Designing a Minibinder Against a Phage Protein

The helical site on this phage protein posed a problem of mixed chemistry. Its leucines and isoleucines lay among lysines and acidic residues, so a binder had to cover nonpolar surface while leaving the neighboring charges with either a partner or access to water.

Target sequence: MKYFEFNKQEYWALVAAETLEKACEVYAEEVAYYSIEEVKEVGEPKEMHPIDAALMYERAVLKEGDDRKLSEIAKEFISLKNTTVLITSELA

Starting binder, 88 residues: MITEEQIARARRLARAIARRDGAIVEVRKESPSTLVVTYEDPRLTLTMELEDGEIRGAEYEGDASPEEIEDIAEGLEALIRAALVPSQ

In silico complex, binder last:
Amino acid sequence: MKYFEFNKQEYWALVAAETLEKACEVYAEEVAYYSIEEVKEVGEPKEMHPIDAALMYERAVLKEGDDRKLSEIAKEFISLKNTTVLITSELA
Amino acid sequence: MITEEQIARARRLARAIARRDGAIVEVRKESPSTLVVTYEDPRLTLTMELEDGEIRGAEYEGDASPEEIEDIAEGLEALIRAALVPSQ
């Protein structure tokens, strides 16, 4: 599983996907409701190292008052496949 | 062979786990191909063997209840596997 940061488009998002093309499909469908071509035209998402993505997810859930252990949050994080992980409102 | 970059990422992760969980987490390179992670409290030791940049095996043991150990061990293993992914 790879992790892609959409930081050039109108809405910031972190997406878990097997490929860059799949990540764009997920973003277009779940976040922006644009065509895949429109998502790609703005710019390619940046691939993020899995540990950076995991720690970003941990910080986001902590901010919402989630007091679970990081090991438990990790199980949730790795279960996210070909889907949106975070959006701007979750990042802060 | 386990690289210094991989060790550094694993240790960065260990510090995050320690802070969040209120635990003591240590990472050491036991050999060029073996990474050992200890987690306390409860005591849990994760031993991971790497070969050709791939994880060939992962074993853990600990003192906590089976239910508690299983949850922590699974999460810890998942995070350490992520830390061992090569940078692009």
């Amino acid at each position: 599983m790879k992790y892609f940061e959409f930081n050039k488009q109108e809405y910031w998002a972190l997406v878990a996907a097997e490929t860059l093309e799949k990540a764009c499909e997920v973003y277009a469908e779940e976040v922006a409701y644009y065509s895949i071509e429109e998502v790609k035209e703005v710019g390619e998402p940046k691939e993020m190292h899995p540990i950076d993505a995991a720690l970003m997810y941990e910080r986001a859930v902590l901010k919402e008052g989630d007091d679970r252990k990081l090991s438990e949050i990790a199980k949730e994080f790795i279960s996210l496949k070909n889907t949106t992980v975070l959006i701007t409102s979750e990042l802060a | 062979m386990i690289t210094e970059e991989q060790i550094a990422r694993a240790r960065r992760l260990a510090r995050a786990i320690a802070r969040r969980d209120g635990a003591i987490v240590e990472v050491r390179k036991e050999s060029p191909s073996t990474l050992v992670v200890t987690y306390e409290d409860p005591r849990l030791t994760l031993t991971m063997e790497l070969e050709d940049g791939e994880i060939r095996g992962a074993e853990y043991e600990g003192d906590a209840s089976p239910e508690e150990i299983e949850d922590i061990a699974e999460g810890l293993e998942a995070l350490i596997r992520a830390a061992l992914v090569p940078s692009q």

The binder presented two helices. The first ran past target His49, Ile51 and Asp52 toward Glu58 and Leu70, while the second met target Pro50, Leu70, Ala74, Lys75 and Ile78. All structures and binding effects here were computed predictions, not measurements. Each mutant carried one or more swaps in the binder and was compared with the parent sequence, meaning the best design up to that point.

1. The first mutant changed arginine 9 to glutamate, arginine 12 to methionine, aspartate 21 to tryptophan and leucine 79 to methionine. On the target, the arginines had engaged His49, Ile51 and Asp52, the aspartate Lys69 and Leu70, and the leucine Leu70 and Ala74. Basically, the swaps pushed predicted binding far downward. No reliable complex emerged. Removing a salt bridge while placing an acid near target Asp52 may have contributed.

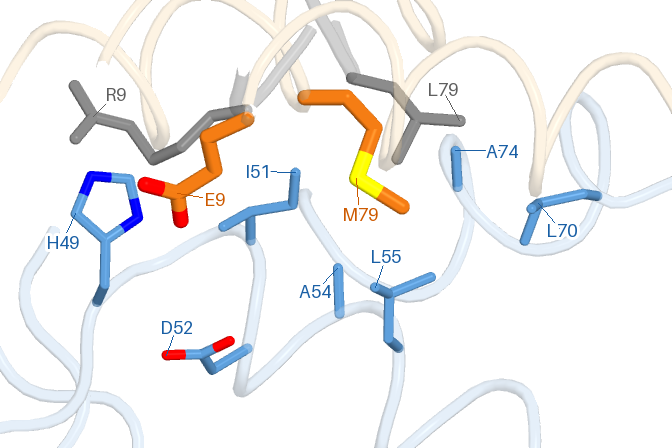
Leucine 79 to methionine and arginine 9 to glutamate are overlaid on the parent pose, with old side chains gray, new ones orange, and target residues, including His49, Asp52 and Leu70, blue. These views use one predicted model apiece and draw its polar contacts as dashes; some don't hold up in repeat predictions, and the text doesn't count them.

2. The swaps were leucine 13 to valine, aspartate 21 to proline, leucine 79 to phenylalanine and alanine 83 to lysine. Binder Leu13 had rested on target Ile51, which the alanine grazed, and the other two had met target Leu70. With these swaps, modeled binding weakened sharply. The binder's placement was uncertain, although proline, which lacks an amide hydrogen, could have disturbed the first helix.

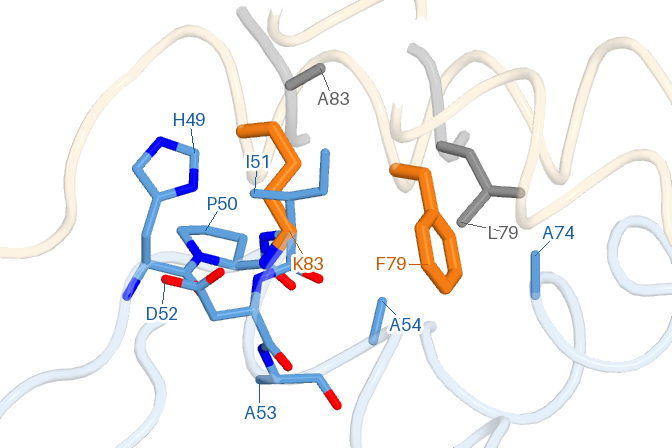
Leucine 79 to phenylalanine and alanine 83 to lysine are overlaid on the parent pose near target His49, Ile51 and Ala74.

3. This mutant combined arginine 9 to tyrosine, alanine 16 to arginine, aspartate 21 to leucine and isoleucine 72 to leucine. Binder Arg9 and Asp21 had hydrogen-bonded to target His49 and Leu70, respectively; the alanine had skimmed target Leu55, and the isoleucine target Ser71. With all four, the computed association seemed to deteriorate greatly. No dependable pose was found, perhaps because both hydrogen-bonding side chains had been replaced.

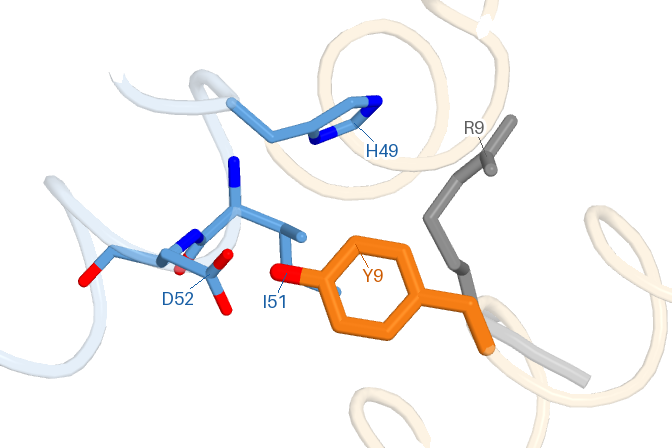
Arginine 9 to tyrosine is overlaid on the parent pose beside target His49, Ile51 and Asp52.

4. Glycine 75 to alanine was paired with valine 85 to glutamate. The glycine had lightly touched target Ser71, Ala74 and Lys75, while the valine lay against target Pro50 and bonded through its backbone to target His49. Computed against the parent sequence, the outcome was negative for binding. Binder Ala75 packed against target Ser71, and the glutamate kept the backbone bond. However, packing on target Pro50 and one salt bridge to target Lys75 were lost, possibly outweighing new contacts with target Ile51 and Ile73.

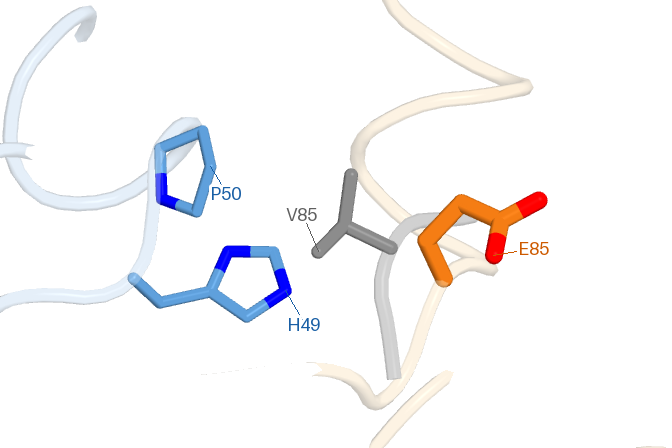
Valine 85 to glutamate is shown with target His49 and Pro50.

5. Next came arginine 9 to lysine, alanine 16 to isoleucine, isoleucine 17 to lysine and leucine 76 to valine. Binder Arg9 had engaged target His49 and Ile51, and binder Ile17 had covered target Leu70; the others made only glancing contact. The variant was dropped, being predicted to bind far worse. It gave no trustworthy structure, but a charge facing target Leu70 was a plausible liability.

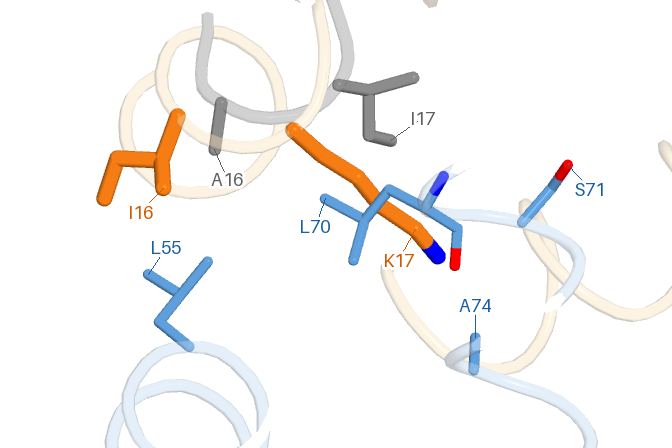
Alanine 16 to isoleucine and isoleucine 17 to lysine are overlaid on the parent pose near target Leu55 and Leu70.

6. The swaps were aspartate 21 to threonine, isoleucine 72 to leucine, alanine 83 to glutamine and valine 85 to leucine. The aspartate had bonded to the backbone of target Leu70, the valine had met target His49 and Pro50, and the others were marginal contacts. In essence, the set drove predicted binding steeply downward. The complex was unresolved; threonine may have been unable to reach the aspartate's backbone partner.

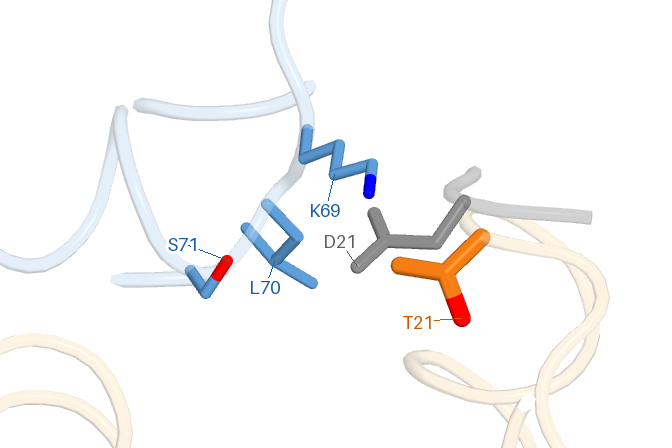
Aspartate 21 to threonine is overlaid on the parent pose beside target Lys69, Leu70 and Ser71.

7. This mutant changed leucine 76 to valine, alanine 78 to tyrosine, leucine 79 to lysine and valine 85 to alanine. On the target, the old residues had respectively grazed Ser71, touched Ile78, covered Leu70 and Ala74, and met His49 and Pro50. With these swaps, expected binding weakened severely. New contacts could not be assigned, but burying lysine against nonpolar side chains would probably have been costly.

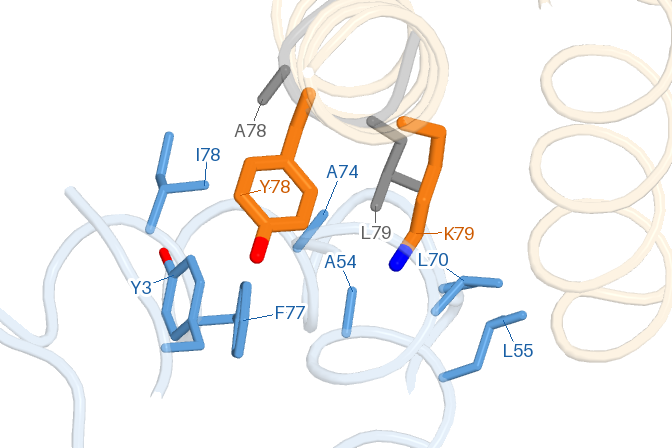
Leucine 79 to lysine and alanine 78 to tyrosine are overlaid on the parent pose near target Leu70, Ala74 and Ile78.

8. Aspartate 21 to glutamine accompanied glutamate 74 to aspartate. The first acid had contacted target Lys69 and Leu70, and the second had formed a salt bridge with target Lys75. With this pair, the modeled association seemed to deteriorate. The pose was uncertain. Both replacements were polar, which suggested that exact reach or charge mattered at one position at least.

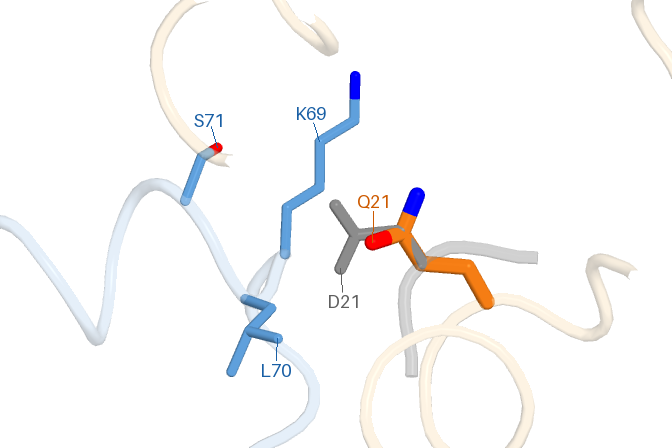
Aspartate 21 to glutamine is shown with target Lys69, Leu70 and Ser71.

9. Isoleucine 17 to leucine and valine 85 to histidine replaced side chains that had rested on target Leu70 and Pro50, respectively. Computed against the parent sequence, the result was strongly negative for binding. No credible arrangement emerged to show whether altered branching, the polar ring or both were responsible.

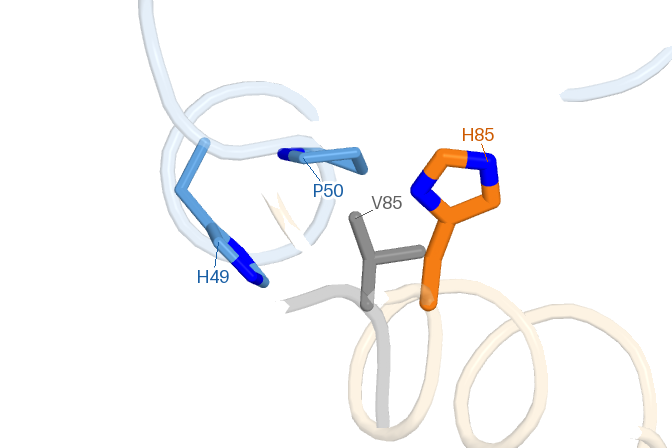
Valine 85 to histidine is shown with target His49 and Pro50.

10. The swaps were isoleucine 17 to valine, aspartate 21 to tyrosine, leucine 76 to histidine and glutamine 88 to histidine. The first two residues had met target Leu70, the third had brushed target Ser71, and the last had no steady partner. This variant was discarded, with far poorer predicted binding. Its pose was undetermined, although weaker packing and hydrogen bonding around target Leu70 offered one explanation.

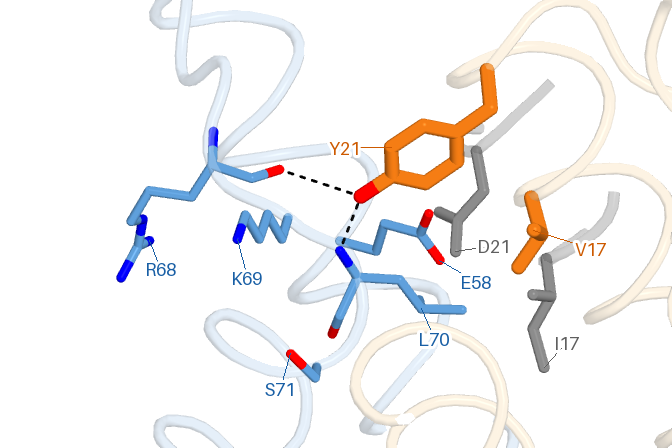
Aspartate 21 to tyrosine and isoleucine 17 to valine are shown near target Glu58, Lys69 and Leu70.

11. This mutant combined arginine 20 to histidine, glutamate 54 to arginine, alanine 78 to isoleucine and alanine 82 to leucine. Binder Arg20 had formed a salt bridge with target Glu58, bonded to the target backbone and lain against target Leu62 and Leu70. The alanines had touched target Ile78 and Pro50, respectively, while binder Glu54 had no lasting contact. Basically, the swaps pushed predicted binding far upward, and the mutant became the parent sequence. Binder His20 hydrogen-bonded to target Glu58 and the Arg68 backbone, and packed against target Leu62, Lys69 and Leu70. Binder Ile78 spanned target Ala74, Lys75 and Ile78, and binder Leu82 reached target Pro50, Ile51 and Phe77. Binder Arg54 still had no partner. The larger aliphatic groups probably covered nonpolar surface that alanine had left open, although no single swap could be credited.

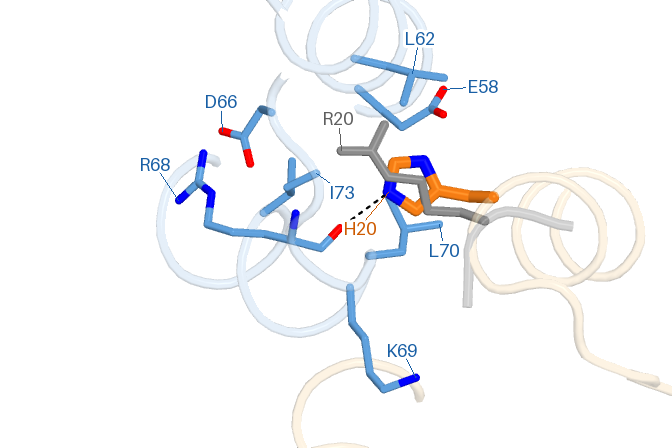
Arginine 20 to histidine is shown among target Glu58, Leu62, Arg68, Lys69 and Leu70.

12. The new parent sequence received leucine 13 to glutamate, tyrosine 39 to glycine, isoleucine 72 to leucine and serine 87 to alanine. Binder Leu13 had covered target Ile51; the others had only grazed target Lys69, Ser71 and His49, respectively. With these swaps, computed binding weakened greatly. Binder Glu13 lay against target Ile51 and Leu55, and binder His20 lost its hold on target Glu58. A carboxylate on nonpolar surface was probably unfavorable, and glycine may have loosened a binder strand.

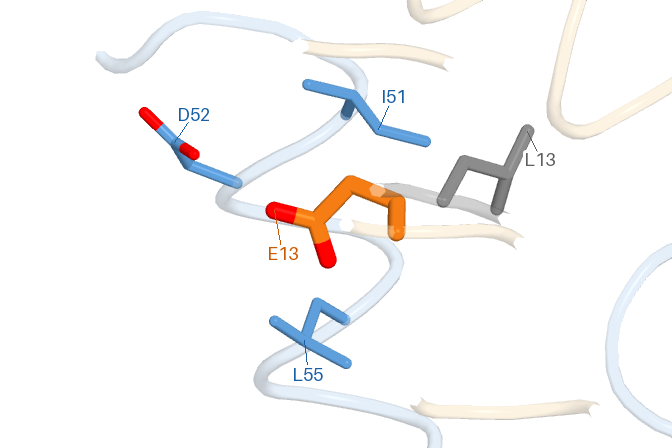
Leucine 13 to glutamate is shown with target Ile51, Asp52 and Leu55.

13. Aspartate 21 to asparagine and glutamate 74 to alanine neutralized two acids, one contacting target Lys69 and Leu70, the other paired with target Lys75. With both swaps, the predicted association appeared to worsen. Binder Asn21 made no steady contact, binder Ala74 merely brushed target Ser71, and binder His20 lost target Arg68, Lys69 and Leu70. The acids may therefore have helped to position neighboring contacts as well.

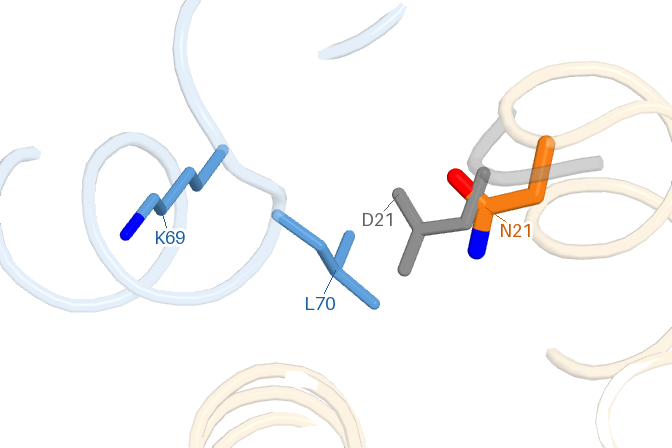
Aspartate 21 to asparagine is shown with target Lys69 and Leu70.

14. The swaps were arginine 12 to tryptophan, aspartate 71 to glutamine, isoleucine 78 to leucine and proline 86 to histidine. The first two residues had formed salt bridges with target Asp52 and Lys75, respectively. The isoleucine had covered target Ala74, Lys75 and Ile78, and the proline had skimmed target His49. Computed against the parent sequence, the outcome was heavily negative for binding. No reliable pose remained, possibly because two charge pairs were removed together.

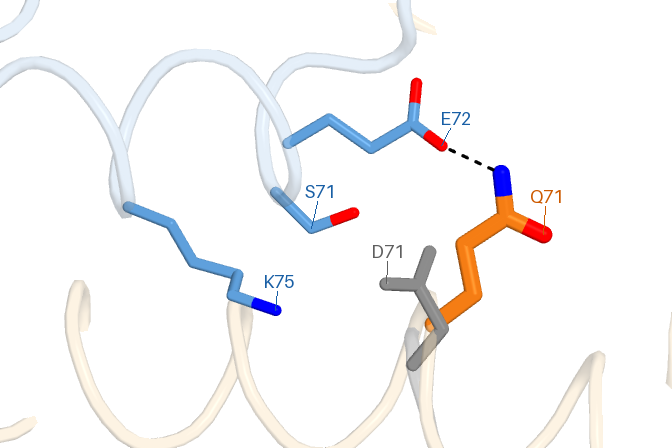
Aspartate 71 to glutamine is shown with target Ser71, Glu72 and Lys75.

15. Isoleucine 72 to leucine was paired with valine 85 to alanine. The isoleucine had grazed target Ser71, and the valine had met target His49 and Pro50. The variant was predicted to bind better and was kept as the parent sequence. Both new residues retained those contacts, while binder Asp71 traded a hydrogen bond to target Ser71 for a backbone-mediated one to target Lys75. These small differences did not clearly explain the gain. Each swap had appeared in losing mutants, showing that a group's result need not apply to every member.

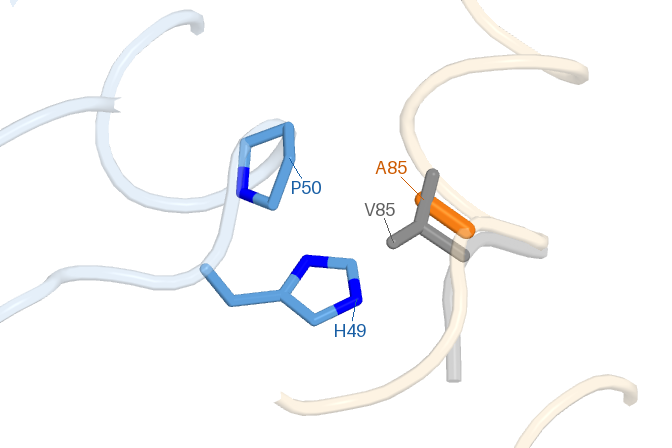
Valine 85 to alanine is shown with target His49 and Pro50.

16. Aspartate 21 to isoleucine and aspartate 71 to lysine replaced one acid beside target Lys69 and Leu70 and another paired with target Lys75. Overall, the swaps sent modeled binding sharply downward. Binder Ile21 had no stable partner, and binder Lys71 scarcely reached target Ser71. Lost hydrogen bonds and a positive charge near the target's lysines were likely causes.

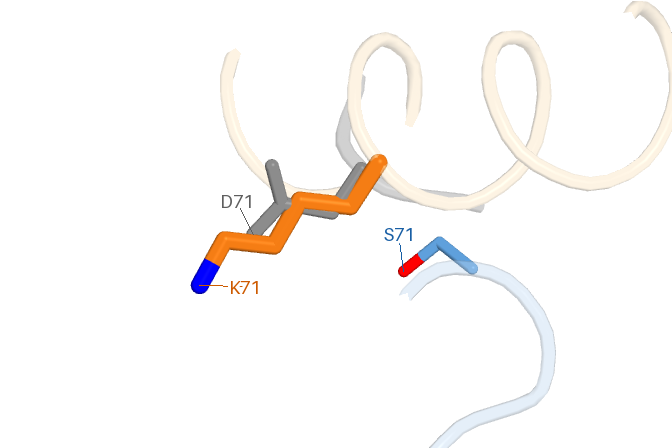
Aspartate 71 to lysine is shown near target Ser71, with the old binder overlaid on the new pose.

17. A single swap, isoleucine 69 to leucine, altered a second-helix residue with no steady target contact. With this swap, predicted binding improved, and the mutant became the parent sequence. Binder Leu69 likewise had no partner, and binder Asp71 lost its salt bridge to target Lys75. The contacts did not account for the gain; leucine's greater preference for helices might have steadied the binder.

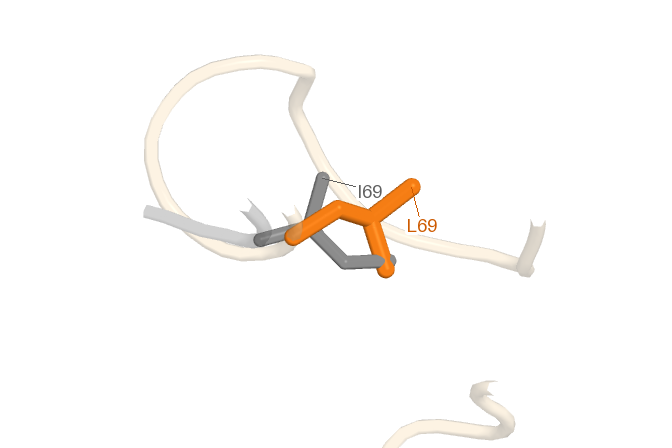
Isoleucine 69 to leucine is shown with no target residue close enough to draw.

18. This mutant changed alanine 16 to valine and arginine 43 to proline. The alanine had rested on target Leu55, while the arginine occupied a loop with no lasting target contact. With these swaps, the modeled association seemed to deteriorate severely. Binder Val16 still met target Leu55 and binder Pro43 had no partner, so the contacts left the loss unexplained. A branched residue in the helix or a strained loop could have been responsible.

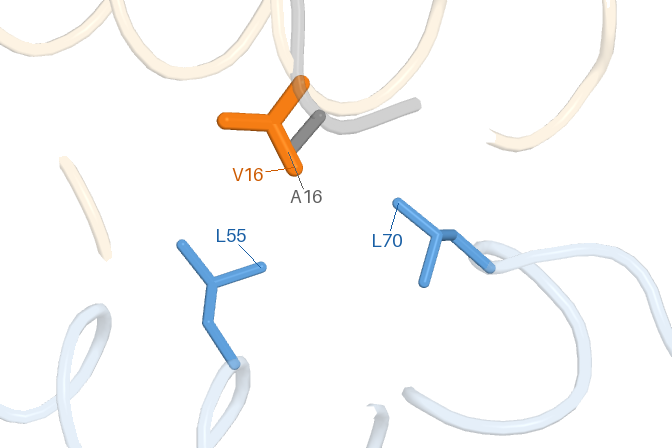
Alanine 16 to valine is shown with target Leu55 and Leu70.

The best design was mutant 17, which was predicted to bind far better than the start and had a confidently modeled interface. It carried binder His20, Arg54, Ile78 and Leu82 from mutant 11, Leu72 and Ala85 from mutant 15, and its own Leu69.

Final sequence: MITEEQIARARRLARAIARHDGAIVEVRKESPSTLVVTYEDPRLTLTMELEDGRIRGAEYEGDASPEELEDLAEGLEILIRLALAPSQ

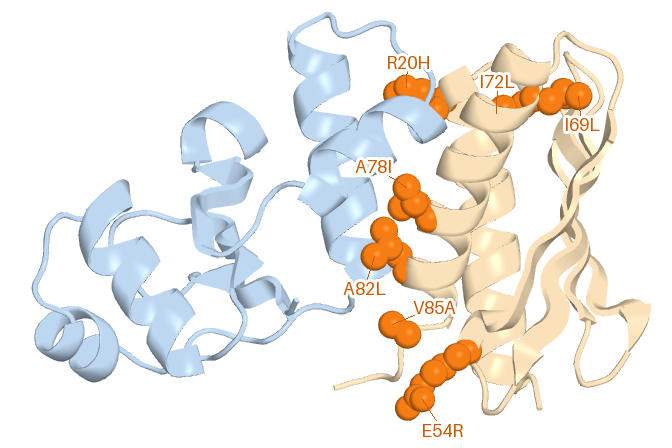
The final complex is shown with the target pale blue, the binder pale orange, and side chains that differ from the start as orange spheres.

The predictions favored a nonpolar center built from both binder helices. Binder Leu13, Ala16 and Ile17 covered target Ile51, Leu55 and Leu70, while binder Ile78, Leu79, Leu82 and Ala83 covered the patch around target Pro50, Ile51, Ala74, Phe77 and Ile78. Large aliphatic side chains at binder positions 78 and 82 were part of the one large gain. Alanine sufficed at binder position 85, whose hydrogen bond came from the backbone, and leucine was preferred to isoleucine at binder position 69, the only swap tested alone.

Around that center, the predictions favored matched polar groups: binder Arg9 at target His49, binder Arg12 at target Asp52, binder His20 at target Glu58, binder Asp21 at the backbone of target Leu70, and binder Asp71 and Glu74 beside target Lys75. Every mutant that replaced binder Asp21 lost ground, although each carried other swaps too. With the same caution, the predictions argued against removing these polar partners, putting charges at nonpolar binder positions 13, 17 and 79, or introducing glycine or proline into the supporting fold.